Target, the pyridoxamine 5'-phosphate oxidase-like protein from Kineococcus (possibly one domain of it): MAVDDDGRPAGTPPEPPSEELLEFLLAALAQATDCVVPRRGLPLPFAVLEQPDGRHLHRFAGEMVRAQETARGWIREQPDVRMACVAWDGYLTLEGVRTDAVFVDGCDDGDGDGYVFVQRYVPAEGSRGPMVALGRPGLVRRSERLFDR
Starting binder, a nanobody: QVKLEESGGGLVQAGGSLRLSCAASERLSDDDVVAWFRQAPGAEREFVAVIDLYDGETYYADSVKGRFTISRDNAKVTVYLQMNNLKREDTAVYFCAVIRYGLPTRDPSLYDYWGQGTQVTVSS

Backbone model:
Amino acid sequence: MAVDDDGRPAGTPPEPPSEELLEFLLAALAQATDCVVPRRGLPLPFAVLEQPDGRHLHRFAGEMVRAQETARGWIREQPDVRMACVAWDGYLTLEGVRTDAVFVDGCDDGDGDGYVFVQRYVPAEGSRGPMVALGRPGLVRRSERLFDR
Amino acid sequence: QVKLEESGGGLVQAGGSLRLSCAASERLSDDDVVAWFRQAPGAEREFVAVIDLYDGETYYADSVKGRFTISRDNAKVTVYLQMNNLKREDTAVYFCAVIRYGLPTRDPSLYDYWGQGTQVTVSS
Repeated sequence: MAVDDDGRPAGTPPEPPSEELLEFLLAALAQATDCVVPRRGLPLPFAVLEQPDGRHLHRFAGEMVRAQETARGWIREQPDVRMACVAWDGYLTLEGVRTDAVFVDGCDDGDGDGYVFVQRYVPAEGSRGPMVALGRPGLVRRSERLFDR
Repeated sequence: QVKLEESGGGLVQAGGSLRLSCAASERLSDDDVVAWFRQAPGAEREFVAVIDLYDGETYYADSVKGRFTISRDNAKVTVYLQMNNLKREDTAVYFCAVIRYGLPTRDPSLYDYWGQGTQVTVSS
């Protein structure tokens, strides 16, 4: 792979999320984590929007896949969105190991990609009841934008 | 902005060893992931090894398992790649790369910060 003058690979990859988008996504992910740690509570998914008048959370009922589709369609219809994300419960396979995880997929009103962050969670050792977070949250992939500005 | 500088490359005979260093311009955090990638002439960039700074977990490409070891210093300013039993197919430019707030990944498109690379040439 060729590199440009500053040492980056040719075809420079997209920028990391801004500090503001990072805070927004991590806050939403913390909220999703609270739905499953220490006890699985209300079903995911939900969406969070940042608009000029603040942050708004909306829950979507129904089967997980269809509810996510509804959330994504709903986001595209909302006015004046600065940042948006969808949160859901799923599984992450990391180096061959499959673990329960909550996911947040979101973007801001810039031209960049969306980003997917996760928090893995597992049963406490020797217990079937309480769940605990495994490790820390982290970026796992980029995604298509949720909305156009 | 983190700046990364690789060093330690050079010419080495097959079966030999090298240790690469990746110096970061500022302390890396426990939320960071550091990887080594390599690129031979005319080839695509290839994953070599990754270390998760949170817990020290490491993962390796199959082609280097048992021969290469990724590690870090306690100050989290330098990450190393110890390369043993080098083979001709290890000849490449080696790059270190960082994701802030990431989980370990072999996908180079997720790494935001890259060094300029250091050449490793393995002769027969």

Residues are numbered sequentially along each chain, not by an antibody scheme. All structures and outcomes below are computed, not measured.

The site on the target combines an oily surface with charged residues. Leu22 lies in a helix, while Leu92, Leu94, Phe117, Val118 and the run from Gly138 to Arg142 lie in strands. Loops supply the proline-rich stretch from Pro13 to Pro17, the acidic Glu95, and Gly135, Arg136 and Pro137.

In the starting model, the binder's CDR3 does most of the work. Tyr101 packs against the target's Leu22, and Leu103 against Gly138 and Val140; both also pair backbone to backbone with Leu139. The backbone of Gly102 hydrogen-bonds to Arg136. Arg106 forms a salt bridge with Glu95, Asp112 forms one with Arg142, and Leu110 packs on Val140 and Arg141. From CDR2, Asp52 forms a salt bridge with Arg136, Tyr54 packs on Gly135 and Arg136, and Tyr59 packs on Glu95.

Each design below modifies the running best, which at first is the starting nanobody.

## Design 1

Problem: In the middle of CDR3, what does the replacement leucine 103 to threonine do?

Solution: The modelled interaction gets much weaker, and the running best stays as it is. Leu103 had packed on the target's Gly138 and Val140 and paired with Leu139 through its backbone. With Thr103 the model settles on no reliable placement, so no new contacts can be read. Threonine is smaller and more polar than leucine, which may suit this oily spot less well.

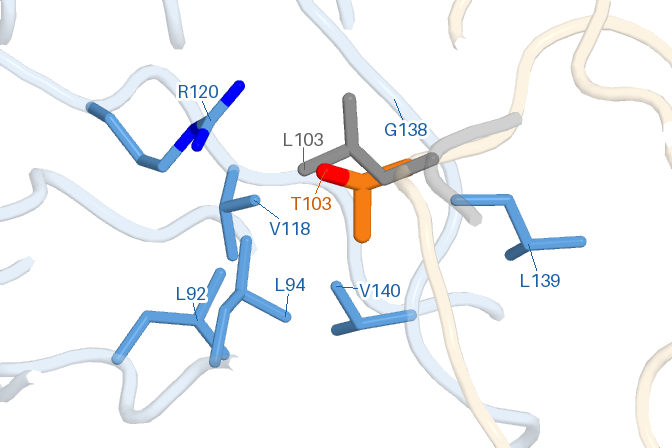
Leucine 103 to threonine, old side chain gray and new one orange, near the target's Leu139 and Val140 in blue. Dashes in these pictures mark polar contacts in a single prediction; the text goes by what most predictions agree on, which may be fewer bonds.

## Design 2

Problem: What follows from three replacements together: aspartate 32 to asparagine in CDR1, and tyrosine 101 to tryptophan and glycine 102 to leucine in CDR3?

Solution: Much weaker is the prediction, so the running best is kept. Trp101 still packs on Leu22 and adds Leu26 and Phe117, while Leu102 adds packing on Leu139 and Val140. Both keep their backbone hydrogen bonds, and residue 32 makes only slight contact with Arg136 before and after. Yet the binder shifts: Glu57 gains a salt bridge with Arg120, while Leu110 loses Arg141 and Asp112 loses Arg142. The two bulkier CDR3 side chains may have forced the shift, but the trio cannot be separated.

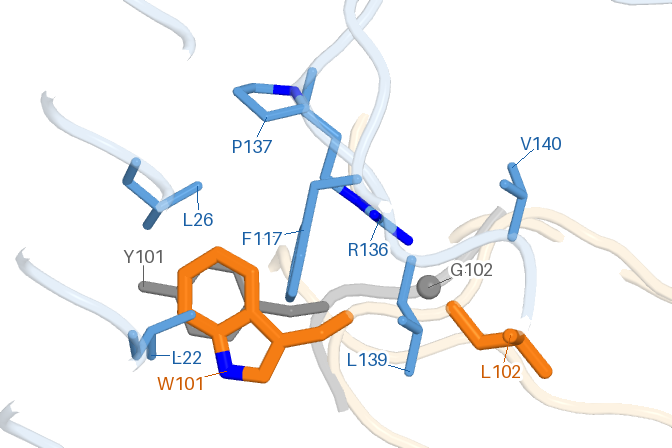
Tyrosine 101 to tryptophan and glycine 102 to leucine, near the target's Leu22, Phe117, Leu139 and Val140.

## Design 3

Problem: How does CDR3 respond to proline 104 to phenylalanine, arginine 106 to lysine and leucine 110 to isoleucine?

Solution: The modelled interaction weakens by a large margin and the running best stands. Before, Pro104 only grazed Leu94, Arg106 held Glu95 in a salt bridge, and Leu110 packed on Val140 and Arg141. Afterwards no dependable placement emerges. Lysine keeps the positive charge and isoleucine the oily character, so neither property explains the loss, and no single replacement can be blamed.

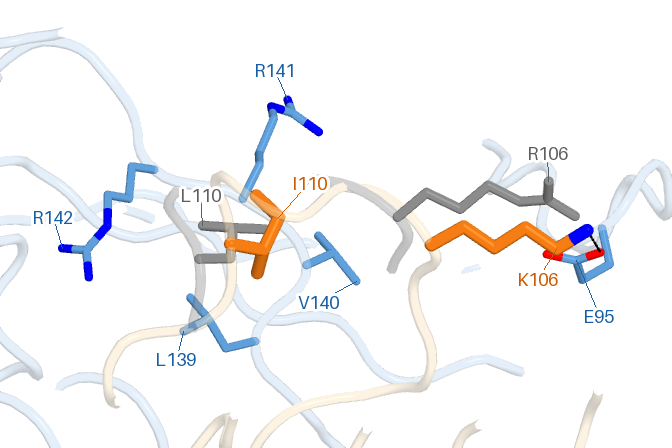
Leucine 110 to isoleucine and arginine 106 to lysine, near the target's Glu95, Val140 and Arg141.

## Design 4

Problem: Does position 103 accept another oily side chain of the same size, leucine 103 to isoleucine?

Solution: Again the modelled interaction gets much weaker, leaving the running best in place. Leu103's packing on Gly138 and Val140 and its backbone pairing with Leu139 give way to a model with no trustworthy placement. Since size and oiliness are preserved, the side chain's shape may matter here: isoleucine, like threonine, branches closer to the backbone than leucine does.

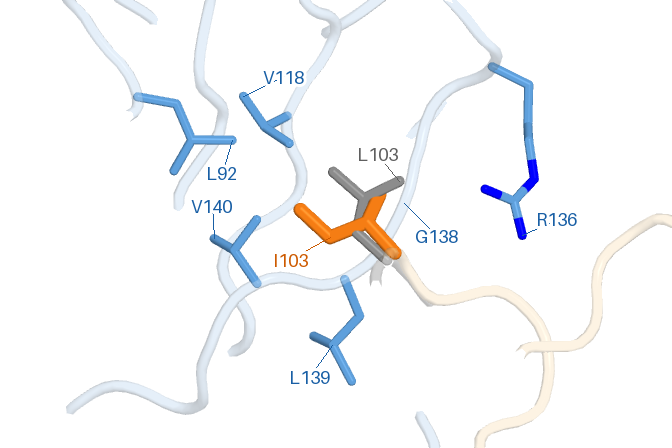
Leucine 103 to isoleucine, near the target's Gly138, Leu139 and Val140.

## Design 5

Problem: What do larger aromatic side chains do in aspartate 52 to tyrosine (CDR2), isoleucine 99 to tryptophan and leucine 103 to tryptophan (both CDR3)?

Solution: They come with a much weaker modelled interaction, and the running best does not change. Asp52 had formed a salt bridge with Arg136, Ile99 had lightly touched Leu139, and Leu103 had its usual packing and pairing. No placement of the new trio is reliable. Tyrosine lacks the negative charge that paired with Arg136, a plausible part of the loss, though the other two replacements may share it.

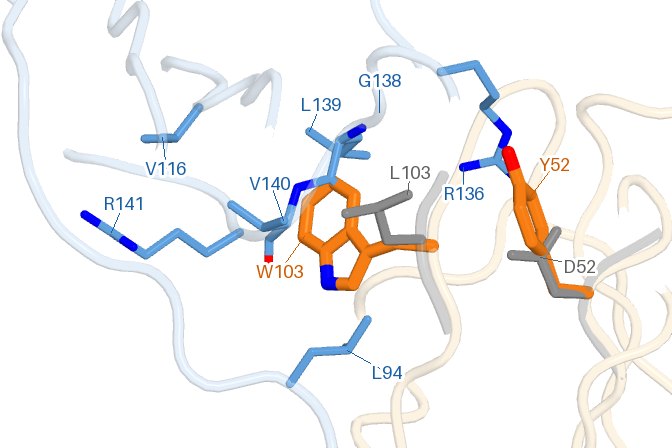
Leucine 103 to tryptophan and aspartate 52 to tyrosine, laid onto the earlier design's pose, near the target's Arg136, Gly138 and Val140.

## Design 6

Problem: What changes with valine 33 to threonine in CDR1, and leucine 110 to proline and aspartate 112 to glutamate in CDR3?

Solution: The modelled interaction gets plainly weaker, and the running best is retained. Thr33 gains a hydrogen bond to Arg136, where valine made only slight contact. Pro110 keeps Val140 but loses Arg141, and Glu112 packs on Pro16 in place of aspartate's salt bridge with Arg142. Elsewhere, Asp31's backbone bonds to Arg136, Ile99 packs on Leu139 and Leu103 reaches Arg136. With contacts both gained and lost, the list does not explain the result.

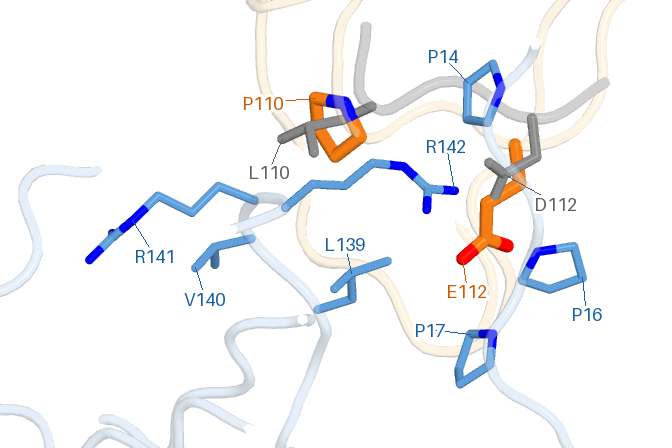
Aspartate 112 to glutamate and leucine 110 to proline, near the target's Pro16, Val140, Arg141 and Arg142.

## Design 7

Problem: How do three changes of charged residues fare: aspartate 31 to asparagine in CDR1, with arginine 106 to lysine and aspartate 112 to arginine in CDR3?

Solution: Poorly, with a much weaker modelled interaction, so the running best remains. Asp31 had sat lightly against Arg136, while Arg106 and Asp112 held salt bridges with Glu95 and Arg142. The new model gives no placement worth reading. Arg112 would bring a positive charge towards the target's own Arg142, and like charges repel; that may contribute, but the three were not tested apart.

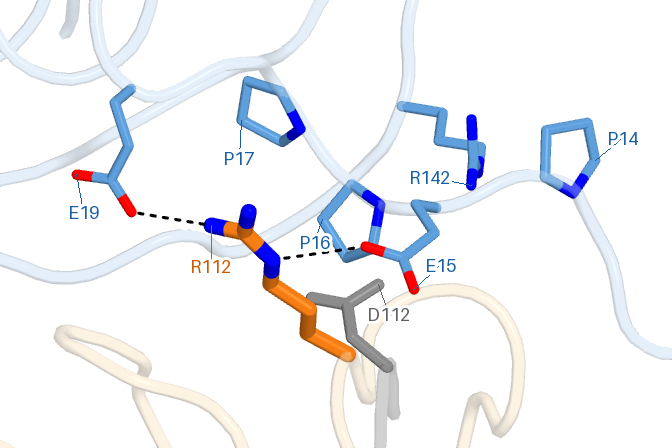
Aspartate 112 to arginine, near the target's Pro14, Pro16 and Arg142.

## Design 8

Problem: What happens with aspartate 32 to glutamate in CDR1, and leucine 103 to aspartate and leucine 110 to histidine in CDR3?

Solution: There is a large predicted loss: the modelled interaction gets much weaker and the running best holds. Asp32 had only skimmed Arg136, but both leucines had packed on the strand, Leu103 on Gly138 and Val140, Leu110 on Val140 and Arg141. The replacements yield no settled placement. A charged aspartate is a poor substitute for leucine in oily surroundings, which may be part of the reason.

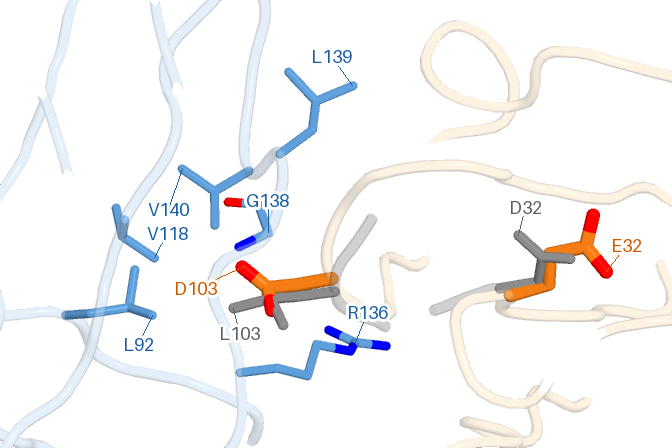
Leucine 103 to aspartate and aspartate 32 to glutamate, laid onto the earlier design's pose, near the target's Arg136, Gly138 and Val140.

## Design 9

Problem: What is the effect of aspartate 52 to glutamate and tyrosine 59 to asparagine in CDR2, together with tyrosine 111 to leucine in CDR3?

Solution: The modelled interaction again becomes much weaker, and the running best is unchanged. Asp52's salt bridge with Arg136 and Tyr59's packing on Glu95 can no longer be traced, because the placement is unreliable; Tyr111 had no steady contact to lose. Glu52 keeps the charge on a longer side chain, while Asn59 gives up an aromatic ring. Which change matters most is unresolved.

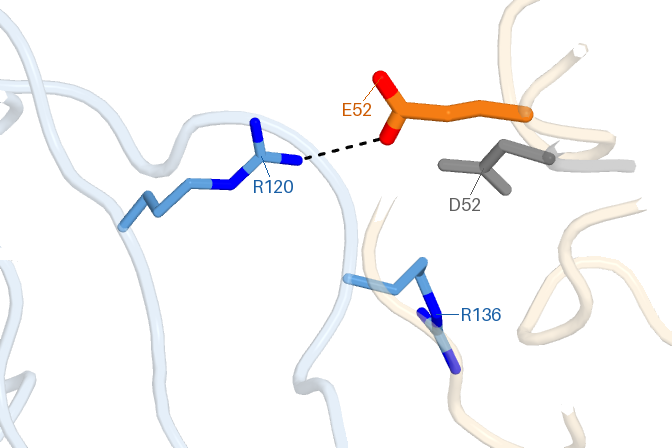
Aspartate 52 to glutamate, near the target's Arg120 and Arg136.

## Design 10

Problem: What does the single CDR1 replacement aspartate 31 to glycine do?

Solution: It makes the modelled interaction plainly weaker, so the running best is not replaced. Asp31 had touched Arg136 only lightly, whereas Gly31 gains a backbone hydrogen bond to that same residue. The visible contact improves while the prediction worsens. One possible reason is the loss of a negative charge close to the positive Arg136.

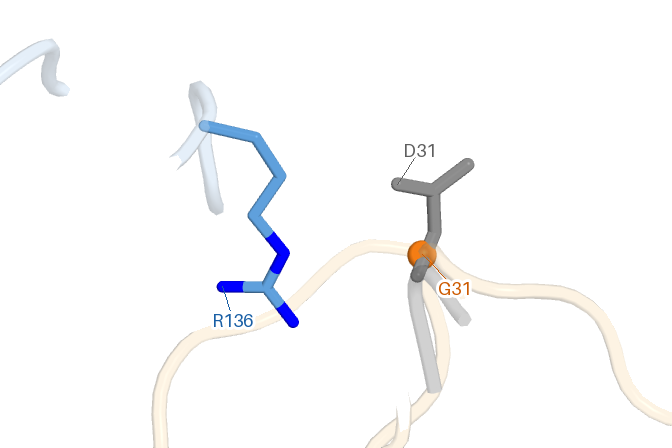
Aspartate 31 to glycine, near the target's Arg136.

## Design 11

Problem: Near the end of CDR3, what does aspartate 112 to asparagine do?

Solution: The modelled interaction gets stronger, by a plain margin, and this design becomes the running best. The salt bridge with Arg142 goes. In its place, the Asn112 side chain hydrogen-bonds to the backbone of Pro14 and packs on Pro16. In the framework, Gln39 gains packing on Val3 and Phe95 on Gly7. Asparagine can hydrogen-bond without carrying a charge, which may suit this proline-rich stretch.

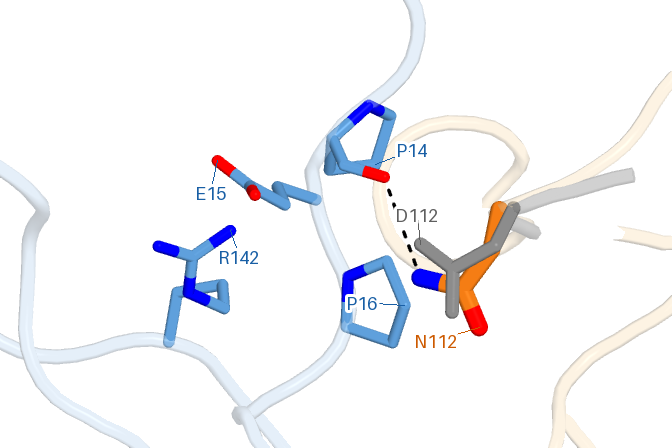
Aspartate 112 to asparagine, near the target's Pro14, Pro16 and Arg142.

## Design 12

Problem: Starting now from Asn112, what do aspartate 31 to tyrosine (CDR1), isoleucine 99 to leucine and asparagine 112 to aspartate (both CDR3) do?

Solution: The modelled interaction gets plainly weaker, and the running best keeps its Asn112. Tyr31 packs on Leu26 and Pro137 and gains a backbone hydrogen bond to Arg136, but Leu99 finds no steady partner and Asp112 merely packs on Pro14. The binder shifts, too: Tyr101 gains Pro16, Pro17 and Phe117, while Arg45 loses Pro9, Tyr54 loses Gly135 and Tyr59 loses Glu95. Losing asparagine's hydrogen bond may contribute, though three changes are mixed here.

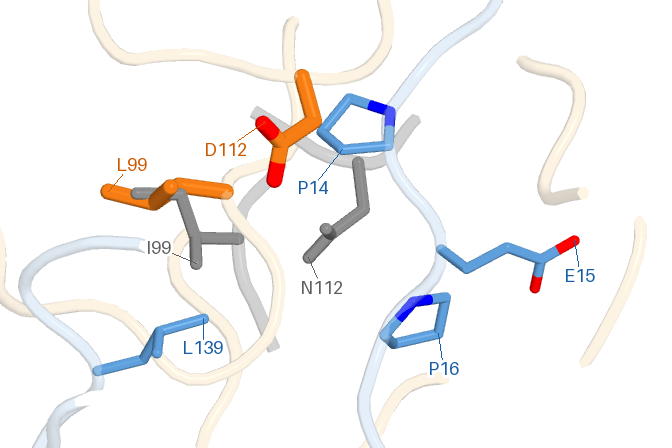
Asparagine 112 to aspartate and isoleucine 99 to leucine, near the target's Pro14, Pro16 and Leu139.

## Design 13

Problem: What happens when three side chains shrink: valine 33 to alanine in CDR1, leucine 53 to glycine in CDR2 and serine 109 to glycine in CDR3?

Solution: The modelled interaction becomes much stronger, and this design is the new running best. The replaced residues do little directly: Ala33 still only brushes Arg136, Gly53 has no steady contact, as before, and Gly109 keeps a light touch on Pro14 but not on Met1. The gains lie elsewhere, with Asp31's backbone bonding to Arg136, and Arg100 and Tyr101 packing on Pro16. Framework contacts from Gln39, Arg45 and Phe95 disappear. Smaller side chains may give the loops room to settle, but no one replacement can be credited.

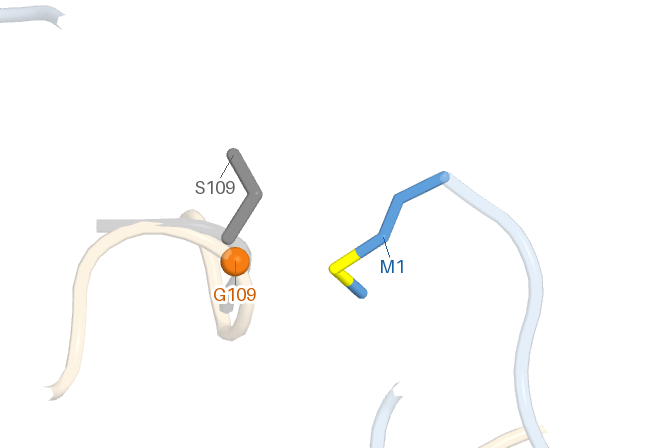
Serine 109 to glycine, near the target's Met1.

## Design 14

Problem: Can a different nitrogen-bearing side chain serve at arginine 106 to histidine, in CDR3?

Solution: The modelled interaction holds about level, so the running best stays. Arg106's salt bridge with Glu95 is exchanged for a hydrogen bond and packing on the same residue. Histidine is also able to hydrogen-bond with an acid, which may be why so little changes.

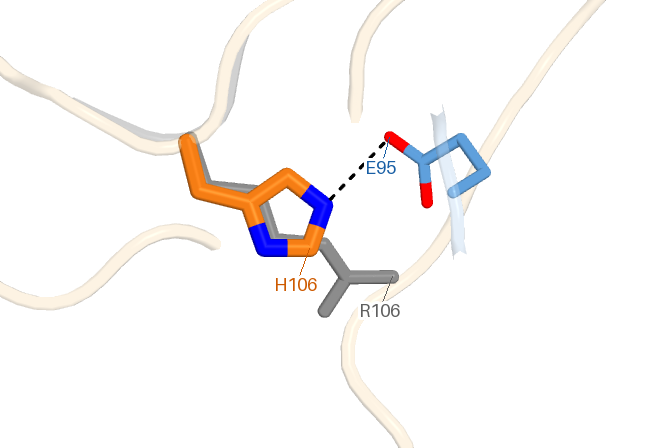
Arginine 106 to histidine, near the target's Glu95.

## Design 15

Problem: How does the end of CDR3 take glycine 109 to leucine, leucine 110 to proline and tyrosine 113 to lysine?

Solution: Badly, in the prediction: the modelled interaction gets much weaker and the running best is kept. Gly109 had lightly touched Pro14, Leu110 had packed on Arg141 and Tyr113 on Pro16. No convincing placement replaces them. Lysine lacks the aromatic ring that tyrosine laid against a proline, one possible factor among three.

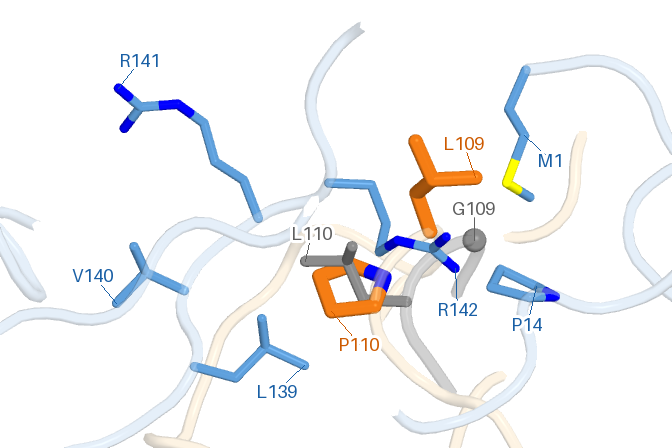
Leucine 110 to proline and glycine 109 to leucine, near the target's Pro14, Val140 and Arg141.

## Design 16

Problem: What is the result of tyrosine 54 to glutamate in CDR2, with glycine 109 to tyrosine and asparagine 112 to glycine in CDR3?

Solution: A plainly weaker modelled interaction, and no change of running best. The Glu54 side chain hydrogen-bonds to the backbone of Arg136 and packs on that residue, but tyrosine's packing on Gly135 is gone. Tyr109 only brushes Thr12 and Pro14. Gly112 has no side chain with which to keep asparagine's hydrogen bond, a likely part of the loss. Asp32's backbone gains Arg136 and Ile99 gains Leu139, while Arg100 loses Pro16 and Tyr101 loses both Pro16 and Pro17.

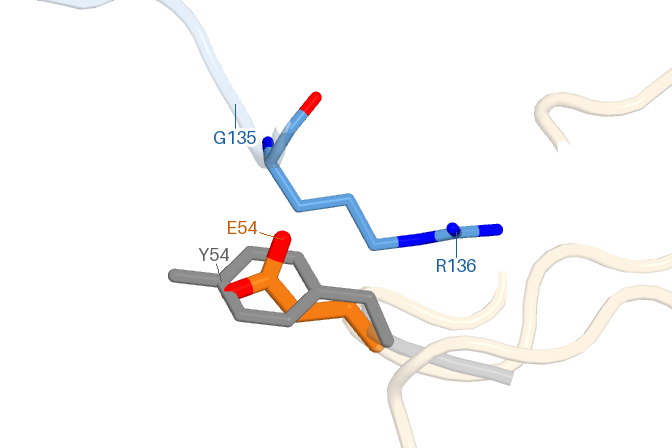
Tyrosine 54 to glutamate, near the target's Gly135 and Arg136.

## Design 17

Problem: What does aspartate 107 to arginine do in CDR3, at a residue with no steady target contact?

Solution: The modelled interaction gets much weaker, and the running best stands. Arg107 manages only a slight touch on Asp5, while Arg100 loses Pro16 and Trp114 loses Pro13. Those losses fit the direction of the result, but they do not account for its size.

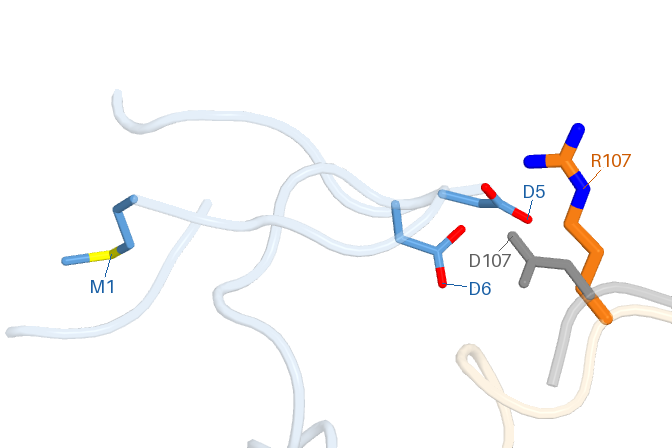
Aspartate 107 to arginine, near the target's Asp5 and Asp6.

## The overall best

Design 13 finishes as the overall best, with a much stronger modelled interaction than the starting nanobody. It carries Ala33, Gly53, Gly109 and Asn112.

Final binder: QVKLEESGGGLVQAGGSLRLSCAASERLSDDDAVAWFRQAPGAEREFVAVIDGYDGETYYADSVKGRFTISRDNAKVTVYLQMNNLKREDTAVYFCAVIRYGLPTRDPGLYNYWGQGTQVTVSS

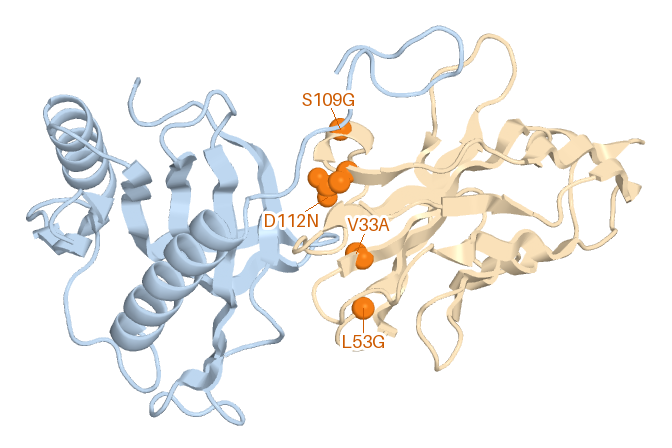
The whole final complex, target pale blue and binder pale orange, with the side chains that differ from the start as orange spheres.

## What this target wants from a binder

The predictions favor leucine at 103 above all. Threonine and isoleucine, each tried alone, bring large losses, and tryptophan and aspartate do no better in company. Leucine also looks preferable at 110, though isoleucine, proline and histidine were only tried alongside other changes.

The target's Arg136 appears to favor acidic neighbors. Keep aspartate at 52, where tyrosine and glutamate both sit in much weaker designs, and at 31, where glycine alone weakens the prediction. Opposite Glu95, arginine and histidine at 106 perform alike; lysine appears only in much weaker groups, so it remains doubtful.

Along the proline-rich loop, asparagine at 112 is favored over aspartate, and its side-chain hydrogen bond to Pro14 is the likely asset. Glycine, glutamate and arginine there belong to weaker designs, but never alone. Aromatic residues at 101 and 113 also pack against these prolines, as they do at 54 and 59 against the neighboring loops.

Small residues at 33, 53 and 109 are favored as a set, with their separate shares unknown. Avoid arginine at 107, and be wary of bulk at 109. A new contact is no guarantee of a stronger prediction: several weaker designs gained some.